Q: The target is an anti-sigma factor antagonist from an Acidobacteriota bacterium.
Target sequence: MDIAVRKSKDVTIVDFRGRLAIGVGDSVLPQIIAEILDSGGKKILLNLSEMDYIDSNGLGELVQAFRDSQRRGASLRLLKPQDRVTKTLRLTNLLPMFQVYESEDEAMTAFAAKA
Starting binder: MSRRGILIRFDEYADLDPREAERAFRRFLRRHGVSPEKQRRALRVFRAYLRDRGDPLFFYAALA

Modelled complex:
């Protein structure tokens, strides 16, 4: 897996590529989110368009990243989860926890409305 | 940092001119055994940083 972090206006965008699973960069996603929060990030968009797999360990890391953001007064939201990832979130009853967008523009508009 | 990976903070290159920064970044990627595919992705993101110096911020690559 690899992760790129960029900004667009006051939104920090996390471009994730590959698998979020046991034995693949364990705890890296929560650590990246913690680094953003420590730098004062309040609006975090996790781009899942290139995440092609998630397991139970990966679900735990995603939930941890969301809850850590919430505790720090930040909003972590999802962009373009692939069908497999969306299905996994739905089947585990985690999908309602997240705000999900189908385009970066849609997400940026939604973040601006709540600023 | 993380197990079996590297985290690269682009602000570590802030004081270098763009050409020197890119050479140093390529050398760093090679030294740490980053795959050719991930090197290409990392360089694309790093060149965007060199143009805009505040976006993007950093890159993580798993090495396994």
């Amino acid at each position: 897996m690899d992760i790129a972090v960029r900004k667009s206006k006051d939104v920090t965008i996390v471009d994730f590529r590959g698998r979020l699973a046991i034995g693949v960069g364990d705890s890296v996603l929560p650590q990246i989110i913690a680094e953003i929060l420590d730098s004062g990030g309040k609006k975090i968009l996790l781009n899942l368009s290139e995440m092609d797999y998630i397991d139970s360990n990966g679900l735990g890391e995603l939930v941890q990243a969301f809850r850590d953001s919430q505790r720090r007064g930040a909003s972590l939201r999802l962009l373009k989860p692939q069908d497999r990832v969306t299905k996994t979130l739905r089947l585990t009853n985690l999908l309602p926890m997240f705000q999900v967008y189908e385009s970066e523009d849609e997400a940026m508009t939604a973040f601006a409305a709540k600023a | 940092m993380s197990r079996r990976g590297i985290l690269i903070r682009f602000d570590e290159y802030a004081d270098l001119d763009p050409r020197e920064a890119e050479r140093a970044f390529r050398r760093f990627l090679r030294r740490h055994g980053v795959s050719p595919e991930k090197q290409r992705r990392a360089l694309r993101v790093f060149r965007a940083y060199l143009r805009d110096r505040g976006d993007p911020l950093f890159f993580y690559a798993a090495l396994a």
Nothing here was measured in a lab: the structures are modelled, and each edit's effect is called from a structure prediction model's own score for the interface. The first step changes L to D at position 57, in the binder's second strand. Would that help or hurt the interaction with the target?

A: Hurt, according to the prediction, so the template stays as it is. The model cannot settle where the binder sits, before or after the edit, so no contact explains the result. One inference is that D gives up L's greasy bulk for a short, charged side chain.

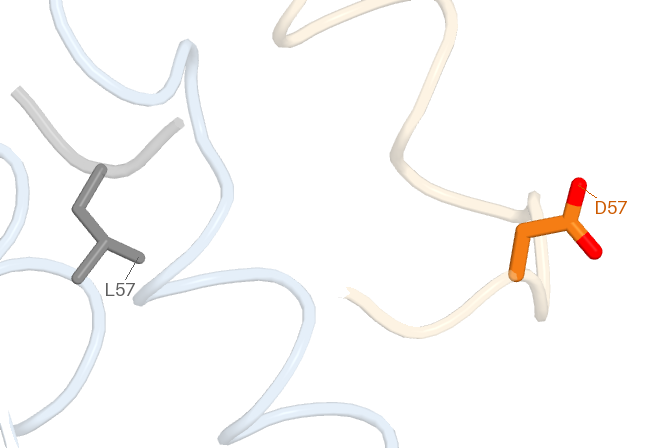
Close-up of L to D at position 57, old binder laid onto the new pose, with the old side chain gray and the new one orange; target residues would be blue, but none is close enough to be drawn. Here and below, any dashes link polar atoms that lie close in one sampled model; the description keeps to bonds found in a majority of the models.

Q: Next, M to N at position 1, in the loop that opens the binder. Tighter or looser binding?

A: Neither, really: predicted binding is about the same, and the template is kept. N is polar where M is greasy, but neither has a reliably placed partner on the target, so the contacts offer no explanation.

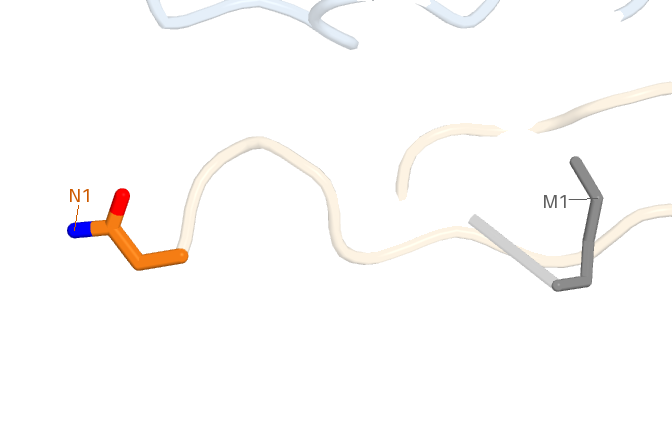
Close-up of M to N at position 1, old binder laid onto the new pose, with no target residue close enough to be drawn.

Q: R to Q at position 4, in the same loop. Does this edit damage binding to the target?

A: It doesn't; predicted binding is stable, and the template is unchanged. Q removes R's positive charge but stays polar. With no trustworthy placement for either version, it is unclear what that charge was doing, if anything.

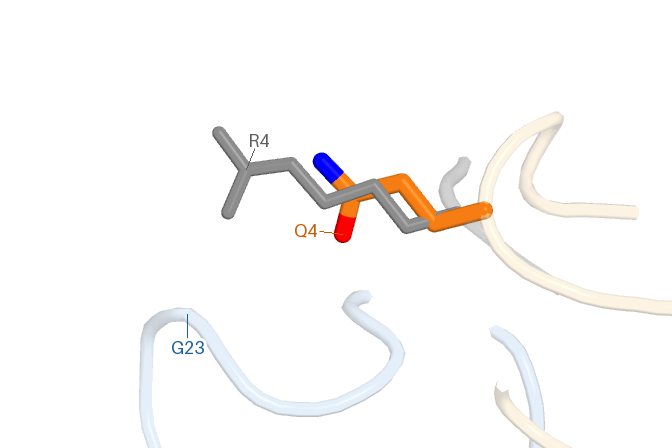
Close-up of R to Q at position 4, with the target's G23.

Q: Two edits together now, both in the second strand: F to L at position 58 and A to I at position 61. Would the pair strengthen how the binder grips the target?

A: Yes, the predicted grip strengthens, and the pair is carried forward. The binder now has a defined placement. L58 pairs backbone to backbone with the target's V5 and rests its side chain against it, while I61 lies against the target's D2. L may simply fit better beside V5 than the bulkier F, but the edits were made together, so neither can take the credit alone.

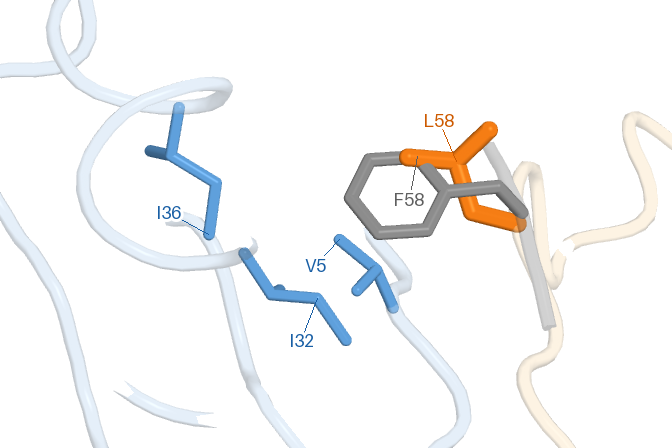
Close-up of F to L at position 58, with the target's V5, I32 and I36.

Q: P to V at position 56, in the loop leading into that strand. Does it improve the binder's affinity for the target?

A: Yes, predicted affinity improves, and V56 joins the template. P56 made only slight contact with the target's A4, V5 and R6, and V56 touches V5 and R6 just as lightly. The clearer change is next door: D55 trades its side-chain contacts with R6 and K7 for a backbone-to-backbone hydrogen bond with K7. Perhaps losing P's rigid ring lets the loop lie closer to the target's strand.

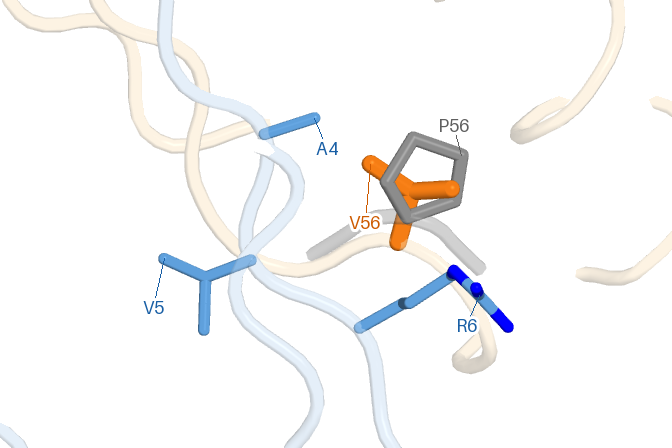
Close-up of P to V at position 56, with the target's A4, V5 and R6.

Q: With F to V at position 59, in the second strand, is binding tightened or loosened?

A: Loosened, and by a wide margin in the prediction; F59 stays. F59 covers the target's D2, I3 and A4, whereas V59 reaches only A4. The binder's R41 and I61 also lose their contact with D2. K38 gains a salt bridge with D2 and L57 meets V5, but these don't make up for it. The likely reason is size: V is too small to fill the space F leaves.

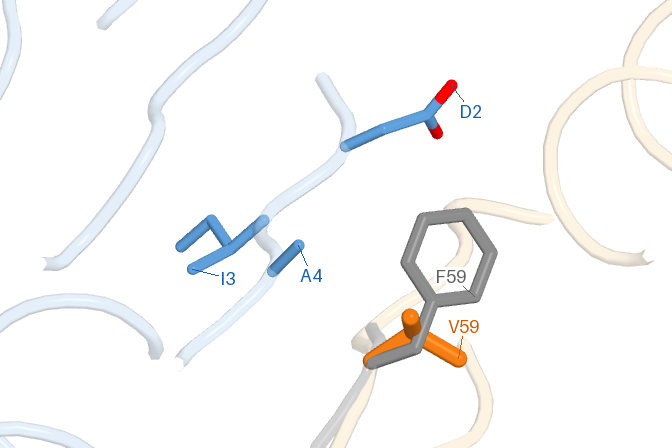
Close-up of F to V at position 59, with the target's D2, I3 and A4.

Q: Another pair: R to V at position 4, in the opening loop, and L to A at position 7, in the first strand. Help or hurt?

A: Hurt, badly, in the prediction, and the template stands. R4 had lightly touched the target's G23 and D26, and L7 its E35. Afterwards the model no longer places the binder with confidence. V cannot offer a positive charge to D26, and A has less greasy surface than L, but which loss matters more can't be told from the pair.

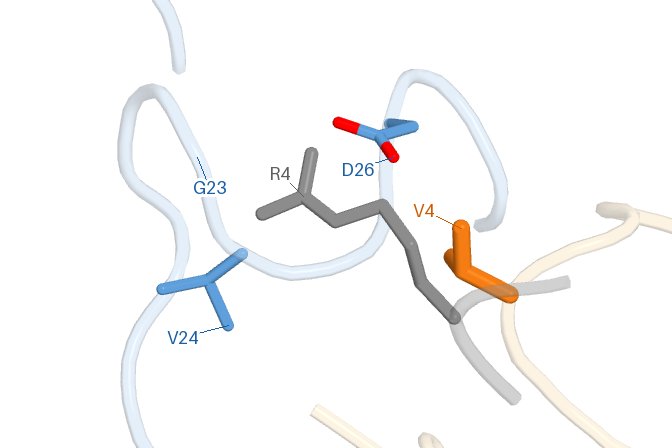
Close-up of R to V at position 4, with the target's G23, V24 and D26.

Q: R to W at position 41, in the second helix. Tighter or looser?

A: Much looser, by prediction, so R41 remains. R41 forms a salt bridge with the target's D2, though it also sits near the like-charged R17. W41 still lies against both residues but cannot make the salt bridge. K38 takes up that bond, yet F59 loses D2 and I3, and I61 loses D2. The large W may be crowding F59 here.

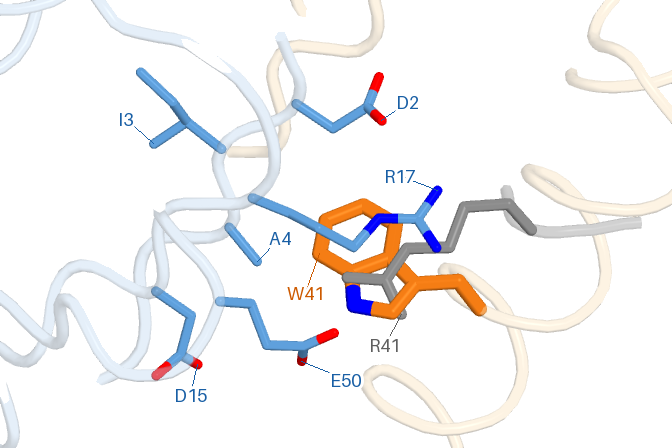
Close-up of R to W at position 41, with the target's D2, I3, A4, D15, R17 and E50.

Q: D to S at position 55, in the loop before the second strand. Does it damage binding?

A: It doesn't; predicted binding holds steady, and D55 is retained. Either residue makes the same backbone-to-backbone hydrogen bond with the target's K7. That bond doesn't depend on the side chain, which may be why the swap matters so little.

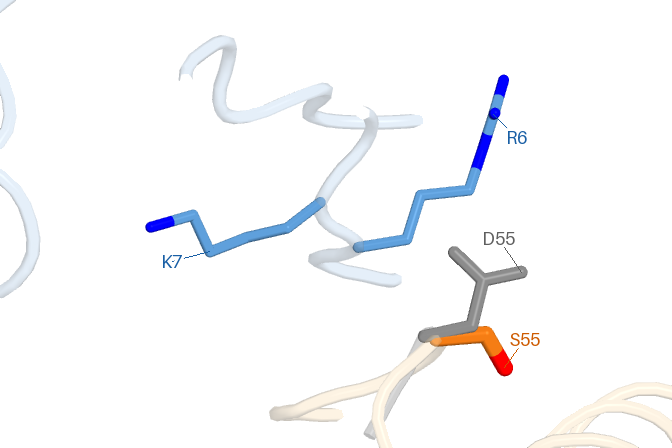
Close-up of D to S at position 55, with the target's R6 and K7.

Q: S to A at position 2, in the opening loop, together with L to R at position 58. Would they strengthen the grip?

A: No, the predicted grip weakens severely, and neither edit is kept. R58 keeps its backbone bond and contact with V5 and adds a salt bridge with the target's E35, but the binder's R9 loses its own salt bridge with E35. I61 also drops its contact with D2. At the loop, A2 loses S2's slight touch on D26, though R3 gains bonds to G23 and D26. The new charge may merely compete with R9 for the same partner, but the pair leaves blame undivided.

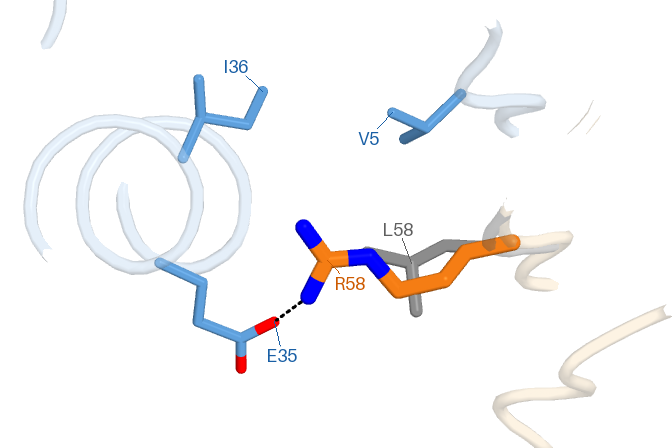
Close-up of L to R at position 58, with the target's V5, E35 and I36.

Q: Y to R at position 60, in the second strand. Does affinity improve?

A: No, predicted affinity drops sharply, and Y60 stays. Y60 lies against the target's M1 and V28 and pairs backbone to backbone with I3. With R60 the model loses any dependable placement. A flexible, charged side chain is probably a poor replacement for an aromatic ring beside two greasy residues.

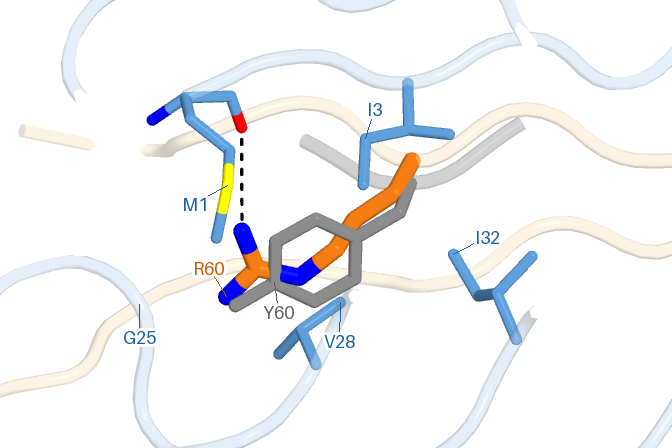
Close-up of Y to R at position 60, with the target's M1, I3, G25, V28 and I32.

Q: F to V at position 59 returns, this time with V to Y at position 45, in the second helix. Is binding tightened or loosened?

A: Tightened, by the look of the prediction, and both edits are carried forward. V59 again keeps only A4, and R41 and I61 again lose D2. What differs is Y45: where V45 scarcely met A4, Y45 lies against it and hydrogen-bonds to the target's D15. K38 also holds D2 through a salt bridge. Since V59 alone scored far worse, Y45 appears to turn the result around, perhaps by filling space and adding a polar bond.

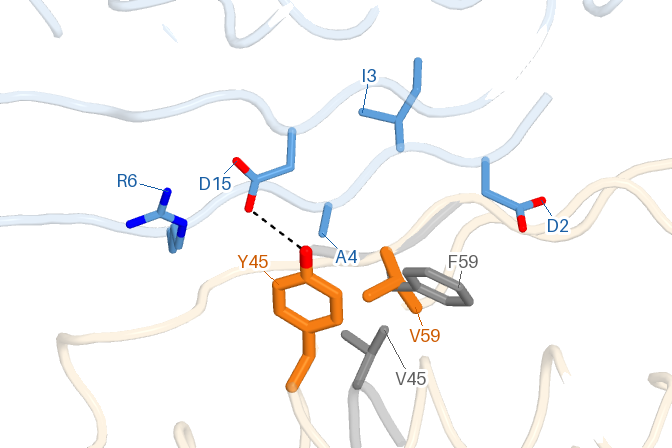
Close-up of F to V at position 59 and V to Y at position 45, with the target's D2, I3, A4, R6 and D15.

Q: Y to W at position 60. Help or hurt?

A: Hurt, in the prediction, so Y60 is kept. W60 retains everything Y60 had: contact with M1 and V28, and the backbone pairing with I3. The one listed loss is at the binder's A62, which no longer touches M1. W's extra bulk may be disturbing that neighbor.

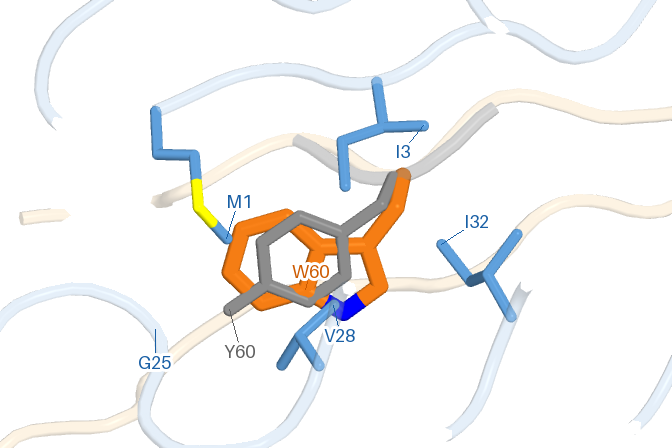
Close-up of Y to W at position 60, with the target's M1, I3, G25, V28 and I32.

Q: D to N at position 55 plus L to E at position 57. Tighter or looser?

A: Neither, really; the prediction barely moves, and the template is unchanged. N55 keeps the backbone bond with K7. E57 keeps L57's backbone bond with V5 and its contact with V5 and K7, and adds a salt bridge with K7. That attraction may be offset by the cost of burying a charge, though the contacts don't settle it.

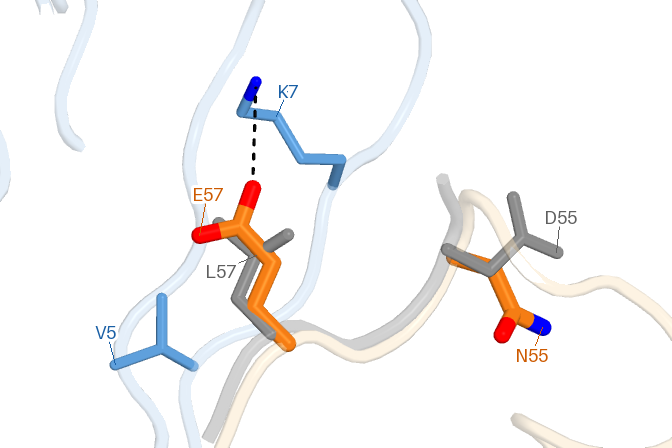
Close-up of L to E at position 57 and D to N at position 55, with the target's V5 and K7.

Q: K to A at position 38, in the second helix, with L to R at position 57. Does the pair damage binding?

A: It does; predicted binding suffers heavily, and the template stays. A38 loses K38's salt bridge and contact with D2. R57 keeps the backbone bond with V5 but no longer lies against V5 or K7. One edit removes a useful positive charge, and the other probably puts one where K7 repels it. Their shares can't be separated.

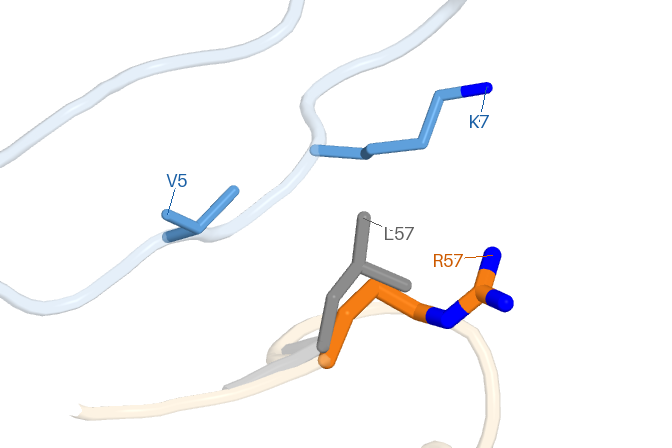
Close-up of L to R at position 57, with the target's V5 and K7.

Q: R to W at position 41 again, now on a template carrying Y45 and V59. Would it strengthen the grip?

A: Yes, by a large margin in the prediction, and W41 is carried forward. In this template R41 no longer bonds to D2; it only lies against R17, a like charge. W41 spreads over the target's D2, I3, A4 and R17, reaching further than it did beside F59. The smaller V59 may leave room for the broad ring, though Y45 is also new since the first attempt.

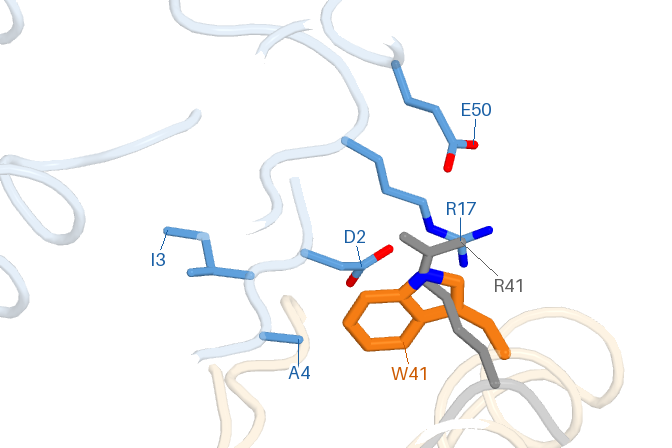
Close-up of R to W at position 41, with the target's D2, I3, A4, R17 and E50.

Q: D to S at position 55, also tried before, now beside W41. Does affinity improve?

A: Yes, predicted affinity improves, and S55 enters the template. Yet the backbone bond with K7 is the same before and after, as it was when this edit made no difference. The contacts don't explain the gain.

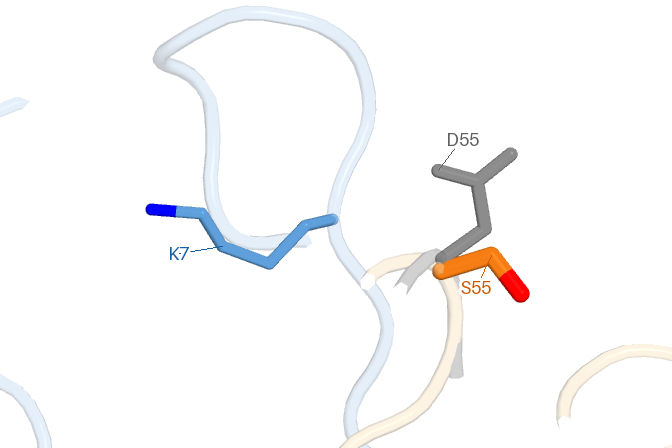
Close-up of D to S at position 55, with the target's K7.

Q: Y to F at position 45 and V to M at position 59. Is binding tightened or loosened?

A: Loosened, by prediction, so Y45 and V59 stay. F45 still lies against A4 and D15 but loses the hydrogen bond to D15, as F has no hydroxyl. M59 touches only A4, just as V59 did. The lost bond is the visible difference, though M59 may contribute too.

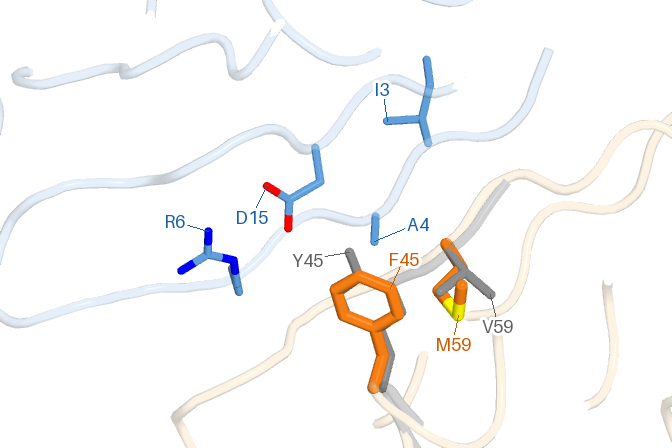
Close-up of Y to F at position 45 and V to M at position 59, with the target's I3, A4, R6 and D15.

Q: Which design finishes best?

A: The template with S55, predicted to bind far better than the start.
Final binder: MSRRGILIRFDEYADLDPREAERAFRRFLRRHGVSPEKQRWALRYFRAYLRDRGSVLLVYIALA

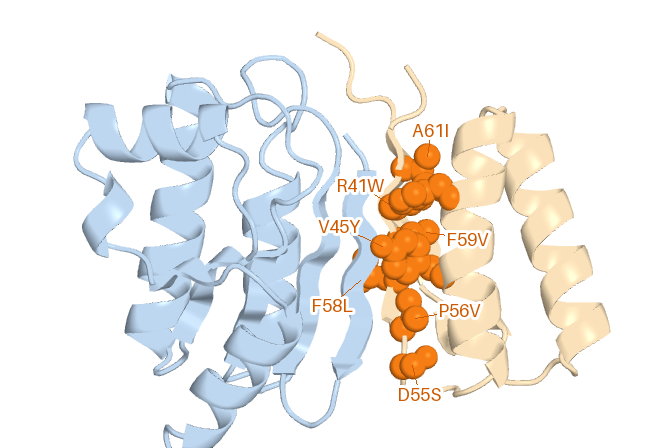
The whole final complex, target pale blue and binder pale orange, with side chains that differ from the start shown as orange spheres.

Q: What does this target want from a binder?

A: The predictions favor a strand laid along the target's first strand, with a helix beside it. In the strand, L57, L58, Y60 and A62 pair through their backbones with V5, I3 and M1. Position 58 suits a greasy, mid-sized L; position 60 wants Y, not the charge of R or the bulk of W. Position 57 favors L and seems to tolerate E, but D scored worse, as did R when paired with the loss of K38.

On the helix, K38 offers D2 a positive charge, Y45 combines an aromatic ring with a bond to D15, and W41 covers D2 through A4. These positions depend on each other: V59 scored well only with Y45, and W41 only once both were in place. In the loop, V56 is favored over P, and S55 helps for reasons the contacts don't show.

What to avoid, on these predictions, is added positive charge along the strand, where R fared badly at every position tried, and judging position 41 or 59 without its neighbors.